Fitting an antibody to a charged and hydrophobic patch

When exposed methionine and proline side chains lie among charged residues, a binder must cover the hydrophobic surface while leaving the charges with polar partners. This site, on the uncharacterized 76.5 kDa protein in the phbC 3' region of Thiocystis violacea, posed that problem. Nothing was measured: all structures and effects on binding were computed.

The target, possibly a single domain: RILILEQDASHAKKIASLLATIGMETLVVDDPMKILARMQAFRPNLVLMDLYLPGATGSELTTIIRDHDDFYGIPILFLSQEADLDKQLAALKAGGDGFIKKPVSREALIAAVEYRM

The starting antibody Fv: VH: EVQLVESGGGLVQPGGSLRLSCTASGFTVSSNYMSWVRQAPGKGLEYIGYIYSGGSTAYASWANGRFTISKDNTKNTVDLQMNSLRAEDTAVYYCARDLWGYFYAFDIWGQGTLVTVSS VL: ALVMTQSPSSLSASVGDRVTITCQASQSISSYLAWYQQKPGKVPKLLIYAASTLQSGVPSRFSGSGYGTDFTLTISSLQPEDVATYYCQQSYSLPPEYTFGGGTKVEIK

Folding the sequences together gives this model.
Amino acid sequence: RILILEQDASHAKKIASLLATIGMETLVVDDPMKILARMQAFRPNLVLMDLYLPGATGSELTTIIRDHDDFYGIPILFLSQEADLDKQLAALKAGGDGFIKKPVSREALIAAVEYRM
Amino acid sequence: EVQLVESGGGLVQPGGSLRLSCTASGFTVSSNYMSWVRQAPGKGLEYIGYIYSGGSTAYASWANGRFTISKDNTKNTVDLQMNSLRAEDTAVYYCARDLWGYFYAFDIWGQGTLVTVSS
Amino acid sequence: ALVMTQSPSSLSASVGDRVTITCQASQSISSYLAWYQQKPGKVPKLLIYAASTLQSGVPSRFSGSGYGTDFTLTISSLQPEDVATYYCQQSYSLPPEYTFGGGTKVEIK
Repeated sequence: RILILEQDASHAKKIASLLATIGMETLVVDDPMKILARMQAFRPNLVLMDLYLPGATGSELTTIIRDHDDFYGIPILFLSQEADLDKQLAALKAGGDGFIKKPVSREALIAAVEYRM
Repeated sequence: EVQLVESGGGLVQPGGSLRLSCTASGFTVSSNYMSWVRQAPGKGLEYIGYIYSGGSTAYASWANGRFTISKDNTKNTVDLQMNSLRAEDTAVYYCARDLWGYFYAFDIWGQGTLVTVSS
Repeated sequence: ALVMTQSPSSLSASVGDRVTITCQASQSISSYLAWYQQKPGKVPKLLIYAASTLQSGVPSRFSGSGYGTDFTLTISSLQPEDVATYYCQQSYSLPPEYTFGGGTKVEIK
């Protein structure tokens, strides 16, 4: 069960379709403020999160998830175009478990997701 | 130079409808959470709901079904459609920018527009 | 539902006094609390966010503290321009569940 937060809806659909080919159930969250409600209902095993979302950042969402007793241990994997290593490290310090820089091959994305499950 | 300006308030009869508009300048509504909050005369603040980038909305339970938030990205406006108005809906209506993900707060407020529902 | 209880509902103090206002959440809200000032006839203005972080442009006599359920706004030396109603607001229960306190009216004796 993979929760996806991605600013580009067409890219989110591509990621969801890709993960479905290997038997993973996915949910795309299009409104970051609904993330806790979506996590409660979907019960994800992993969160794929863009670092930058309209009106929010992946680091701030990570802090919210880590503050919640029911969800604080769920793996968070960032998927972002951010190339600045200091910014990548700051995201990991906020509580993320890994960082994948876009663009990424389908094989590399699948491997990264499977490794953290 | 960031600013929000509400308009469309006025006198309306119970059971009537009214549409408020909020014009943003200095930033884009399409990239932000935009919220409506109201304040009855002499009373405290009451949250109504928000609209987000892709058009996703959420409403306080008391407002659900009667109030609808929409936006026009080309005009950079956010509207509040209010239906089935009651005397208790008399208030100043504010739009506000919600920086929940960074500050968890409303950092920019409009000046408000008064809606009076006569009984 | 999450309830924010503010106290006192009103107070009067002299210029120069230390003023404290409290806000209590019915459940833990971690540090997701903001304070707003609303002067008579004016719109609300953000003072404090994240329980203790002062908003840019706010005088240093304002401070916030607290974590969990109990939060305090302090004005270290009350000034005439601080006559206002102060509201707390939690954001731990993300919208649409935002909850404001009932407000504290501050007046000068």

H: and L: mark the heavy and light chains, and target residues have no prefix. Numbering is sequential along each chain.

In the starting design, H:Tyr33, H:Tyr50 and H:Ser56 hydrogen-bonded to Asp31, while H:Trp100 lay against Pro32, Met33, Ala56, Leu61 and Ile64. Each trial was built on, and compared with, the best design so far, called the template.

Trial 1, H:S30D/L:S30N, left predicted affinity about the same. L:Asn30 hydrogen-bonded to Asp67, which the serine had only grazed, and H:Asp30 just reached Pro54. An exposed hydrogen bond may gain little over bonds to water.

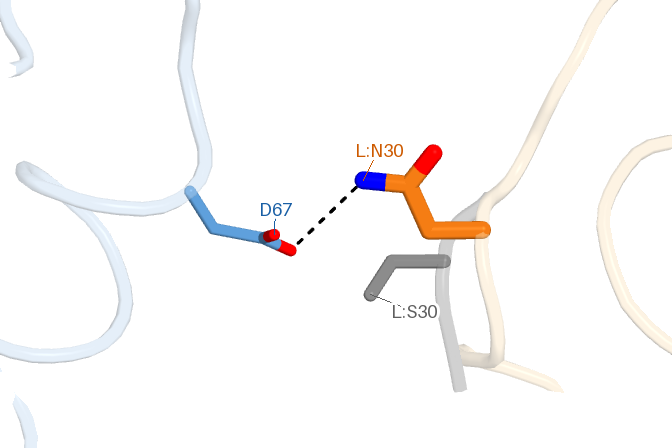
L:S30N beside Asp67, with the old side chain gray, the new one orange and the target blue. The close-ups each come from a single predicted structure, whose polar contacts are dashed; some don't hold up in repeat predictions, and the text doesn't count them.

Trial 2, H:Y104R/L:L94M, also scored level with the template. Both original residues had made only marginal contact. H:Arg104 formed a salt bridge with Glu60 and leaned on Met33, while L:Met94 met Met33 and Ile64. These added contacts brought no net benefit, and the starting design stayed.

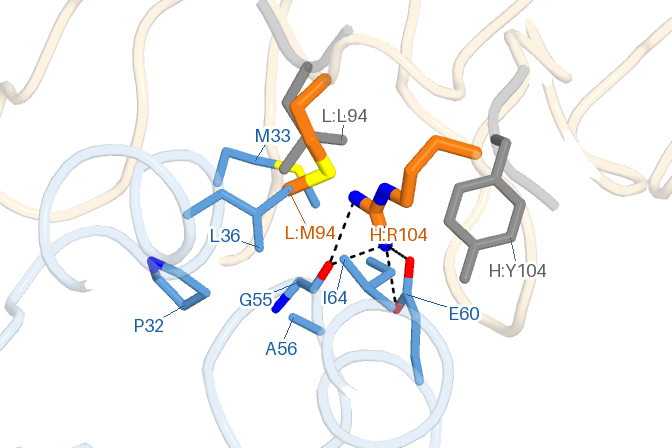
H:Y104R/L:L94M with Met33, Glu60 and Ile64.

Trial 3, H:Y50A/H:W100M, scored far below the template. The complex could not be modelled reliably, so the new contacts were unknown. Losing a hydrogen bond to Asp31 and both aromatic side chains against Met33 was a plausible cause, though neither change was tested alone.

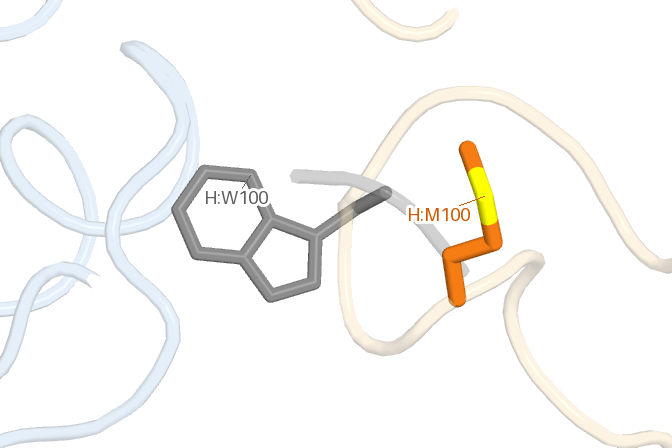
H:W100M, with the old binder overlaid on the new pose and no target residue near enough to draw.

In trial 4, H:G54R/H:A58Y/H:L99K/H:Y104R, predicted affinity increased, and this design became the template. H:Arg104 again paired with Glu60 and touched Met33. H:Arg54 only brushed Ala9 and Asp30, while H:Tyr58 and H:Lys99 made no lasting contact. Added positive charge may have suited the site's acidic residues, but no single change could be credited.

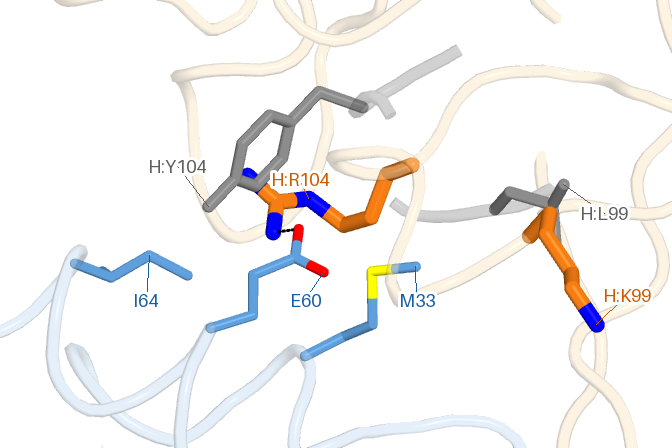
H:L99K/H:Y104R with Met33, Glu60 and Ile64.

Trial 5, H:Y58D/H:R104Y, was expected to reduce affinity and was not kept. H:Tyr104 lay against Met33 and Ile64 but could not form the salt bridge, and H:Asp58 scarcely reached Lys34. Hydrogen bonds from H:Tyr52 to Pro54 and from H:Thr57 to Lys34 also disappeared.

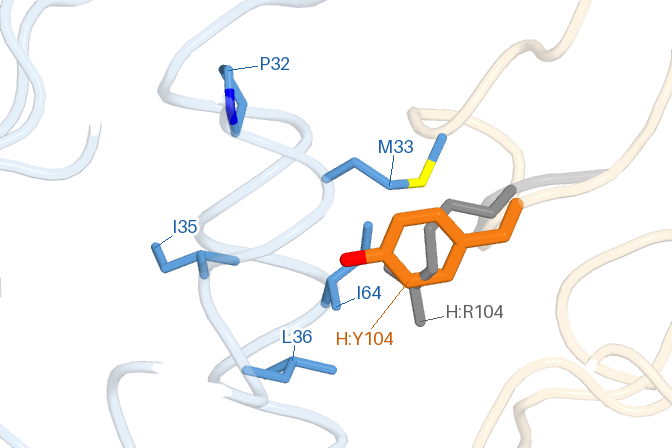
H:R104Y near Met33 and Ile64, with the old binder overlaid on the new pose.

Trial 6 made H:R104Y alone, and predicted affinity decreased sharply. No dependable pose emerged, but the result suggested that this template relied on the arginine, perhaps for its charge near Glu60. Why the same change cost less alongside H:Y58D was unclear.

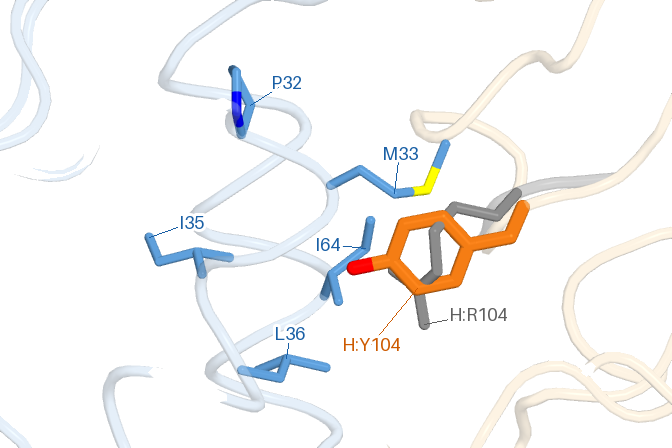
H:R104Y in an overlay of the old binder on the new pose, with Pro32, Met33 and Ile64.

Trial 7, H:R104K/L:A50K/L:S91Y, scored above the template and replaced it. The salt bridge was gone, and none of the new side chains touched the target steadily. Instead, H:Tyr102 settled onto Gly55, Ala56 and Thr57, as H:Trp100 left Gly55, Ala56 and Glu60. The benefit may have been indirect, through loop shape or overall charge.

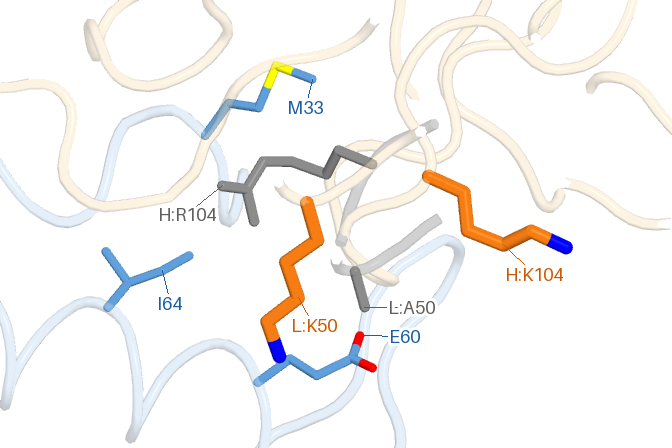
H:R104K/L:A50K with Met33, Glu60 and Ile64.

Trial 8, H:R54G, was expected to enhance affinity slightly and was carried forward. Restoring glycine removed a hydrogen bond that the arginine had by then formed with the backbone of Gln7. The contacts did not explain the gain, though glycine may have fitted the loop more easily.

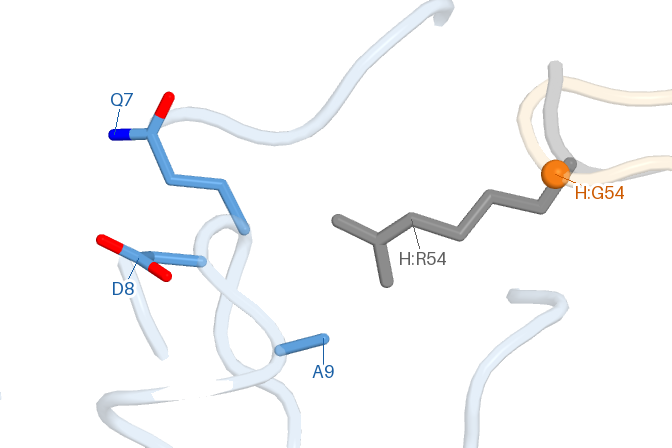
H:R54G beside Gln7, Asp8 and Ala9.

Trial 9, H:Y58D/H:K104Y/L:K50A, scored far below the template. None of the replaced residues had held a steady contact, yet the binder could no longer be placed with confidence. Removing two positive charges and adding a negative one may have disfavored the approach to an acidic surface.

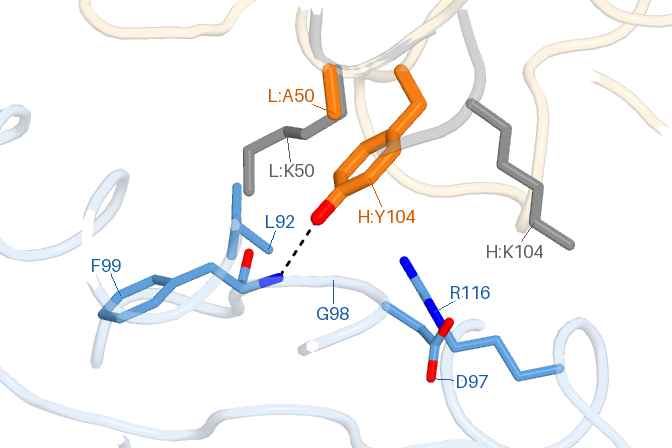
H:K104Y/L:K50A with Leu92, Asp97, Phe99 and Arg116, the old binder overlaid on the new pose.

Trial 10 isolated H:Y58D, which caused a large decrease in predicted affinity. The tyrosine had made no steady contact and the aspartate only grazed Lys34, so direct contacts explained little. Repulsion from Asp30 and Asp31 was one possibility.

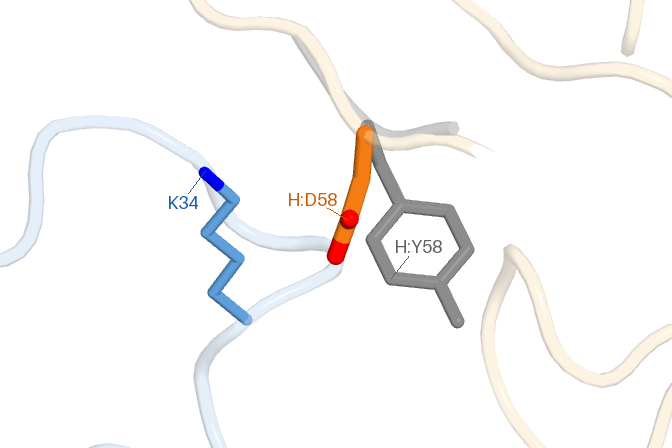
H:Y58D beside Lys34.

With trial 11, H:Y58D/L:K50A/L:Y91S, predicted affinity decreased again. H:Asp58 skimmed Lys34, and neither light-chain position engaged the target before or after. The aspartate could have accounted for the loss, although it had cost more alone.

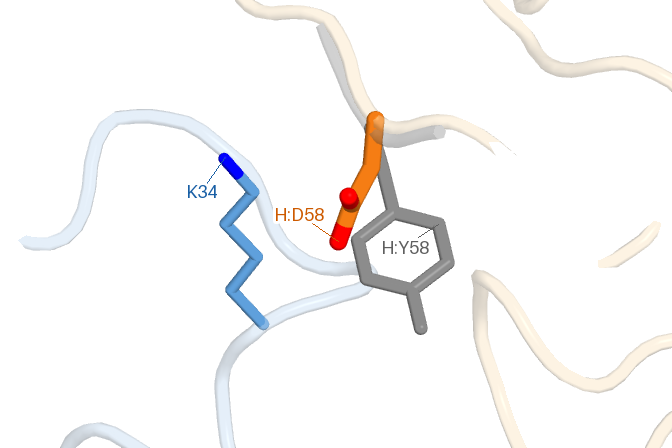
H:Y58D and the target's Lys34.

Trial 12, H:Y58A/H:K99T, scored about the same as the template, which was retained. H:Ala58 lightly touched Lys34, and H:Thr99, like the lysine, had no lasting contact. This suggested that the harm from H:Y58D came from adding aspartate more than from losing the ring. It also showed that not every positive charge was needed.

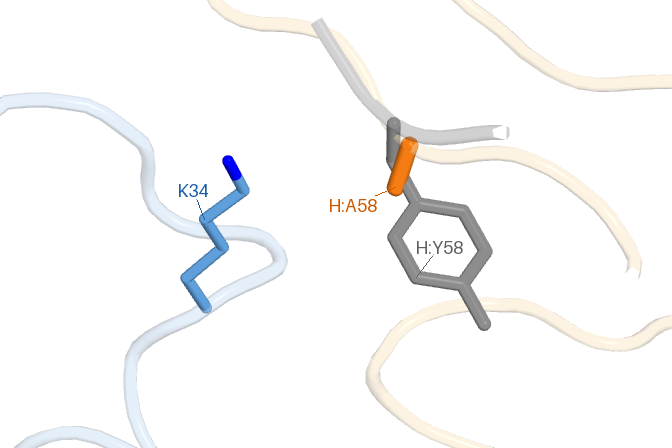
H:Y58A beside Lys34.

Trial 13, H:K104Y/L:Y91S, scored below the template. Unlike the lysine, H:Tyr104 pressed on Met33 and Ile64, while H:Trp100 shifted from Pro32, Met33 and Leu61 toward Gly55 and Ala56. The tyrosine may have competed with the tryptophan for space, though L:Ser91, without a steady contact, could have contributed indirectly.

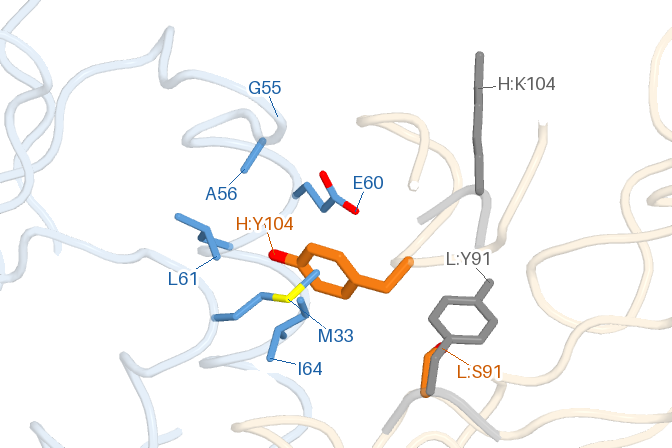
H:K104Y/L:Y91S with Met33, Glu60, Leu61 and Ile64, the old binder overlaid on the new pose.

Trial 14, H:G101F/H:F103N, increased predicted affinity slightly and became the template. Where glycine had only skirted the surface, H:Phe101 covered Pro32, Met33, Gly55, Ala56, Glu60 and Leu61, and L:Tyr32 gained a hydrogen bond to Glu60. However, H:Asn103 gave up the old ring's packing against Glu60, Thr63 and Ile64, and H:Trp100 left Pro32 and Leu61. This exchange may explain why the gain was small.

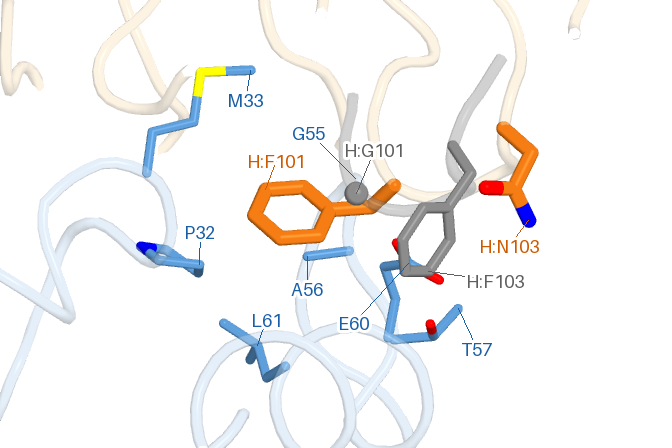
H:G101F/H:F103N with Pro32, Met33, Ala56, Glu60 and Leu61.

Trial 15, H:S56M, was expected to reduce affinity greatly and was discarded. The serine had hydrogen-bonded to both Asp31 and Lys34, whereas methionine merely rested against Asp30 and Asp31. A nonpolar side chain probably shielded these charges from water without offering them a partner.

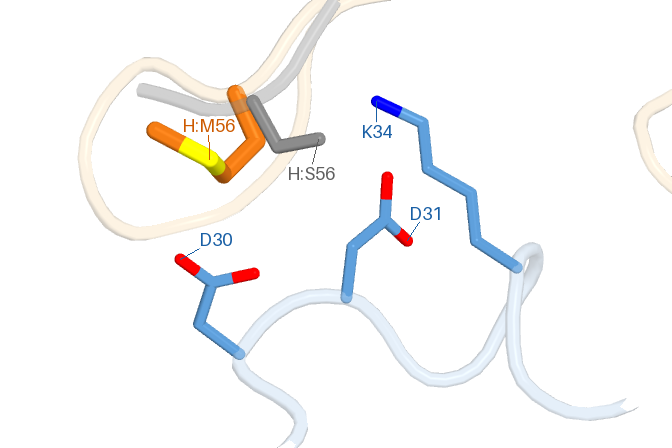
H:S56M with Asp30, Asp31 and Lys34.

The best design was that of trial 14, carrying H:A58Y/H:L99K/H:G101F/H:F103N/H:Y104K/L:A50K/L:S91Y. It scored far above the start, with moderate confidence in its predicted interface.

Its sequence: VH: EVQLVESGGGLVQPGGSLRLSCTASGFTVSSNYMSWVRQAPGKGLEYIGYIYSGGSTYYASWANGRFTISKDNTKNTVDLQMNSLRAEDTAVYYCARDKWFYNKAFDIWGQGTLVTVSS VL: ALVMTQSPSSLSASVGDRVTITCQASQSISSYLAWYQQKPGKVPKLLIYKASTLQSGVPSRFSGSGYGTDFTLTISSLQPEDVATYYCQQYYSLPPEYTFGGGTKVEIK

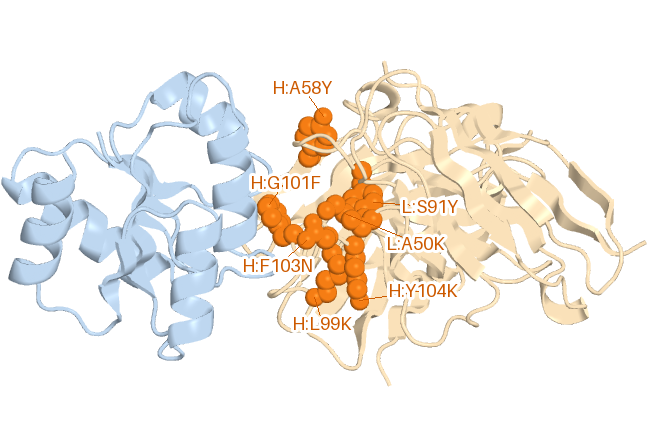
The final complex, with the target pale blue, the binder pale orange and side chains that differ from the start as orange spheres.

The predictions favored a binder that met Asp31 with hydroxyl groups from H:Tyr33, H:Tyr50 and H:Ser56, the serine also reaching Lys34. They favored aromatic cover beside this polar cluster: H:Tyr52 on Pro32 and Pro54, H:Trp100 and H:Phe101 across Met33, Leu61 and Ile64, and H:Tyr102 along Gly55 to Thr57. In the later templates, H:Arg104 or H:Lys104 was preferred to tyrosine, even though only the arginine formed a salt bridge. The changes they disfavored most were H:Y58D, H:S56M, H:R104Y and the joint loss of H:Tyr50 and H:Trp100.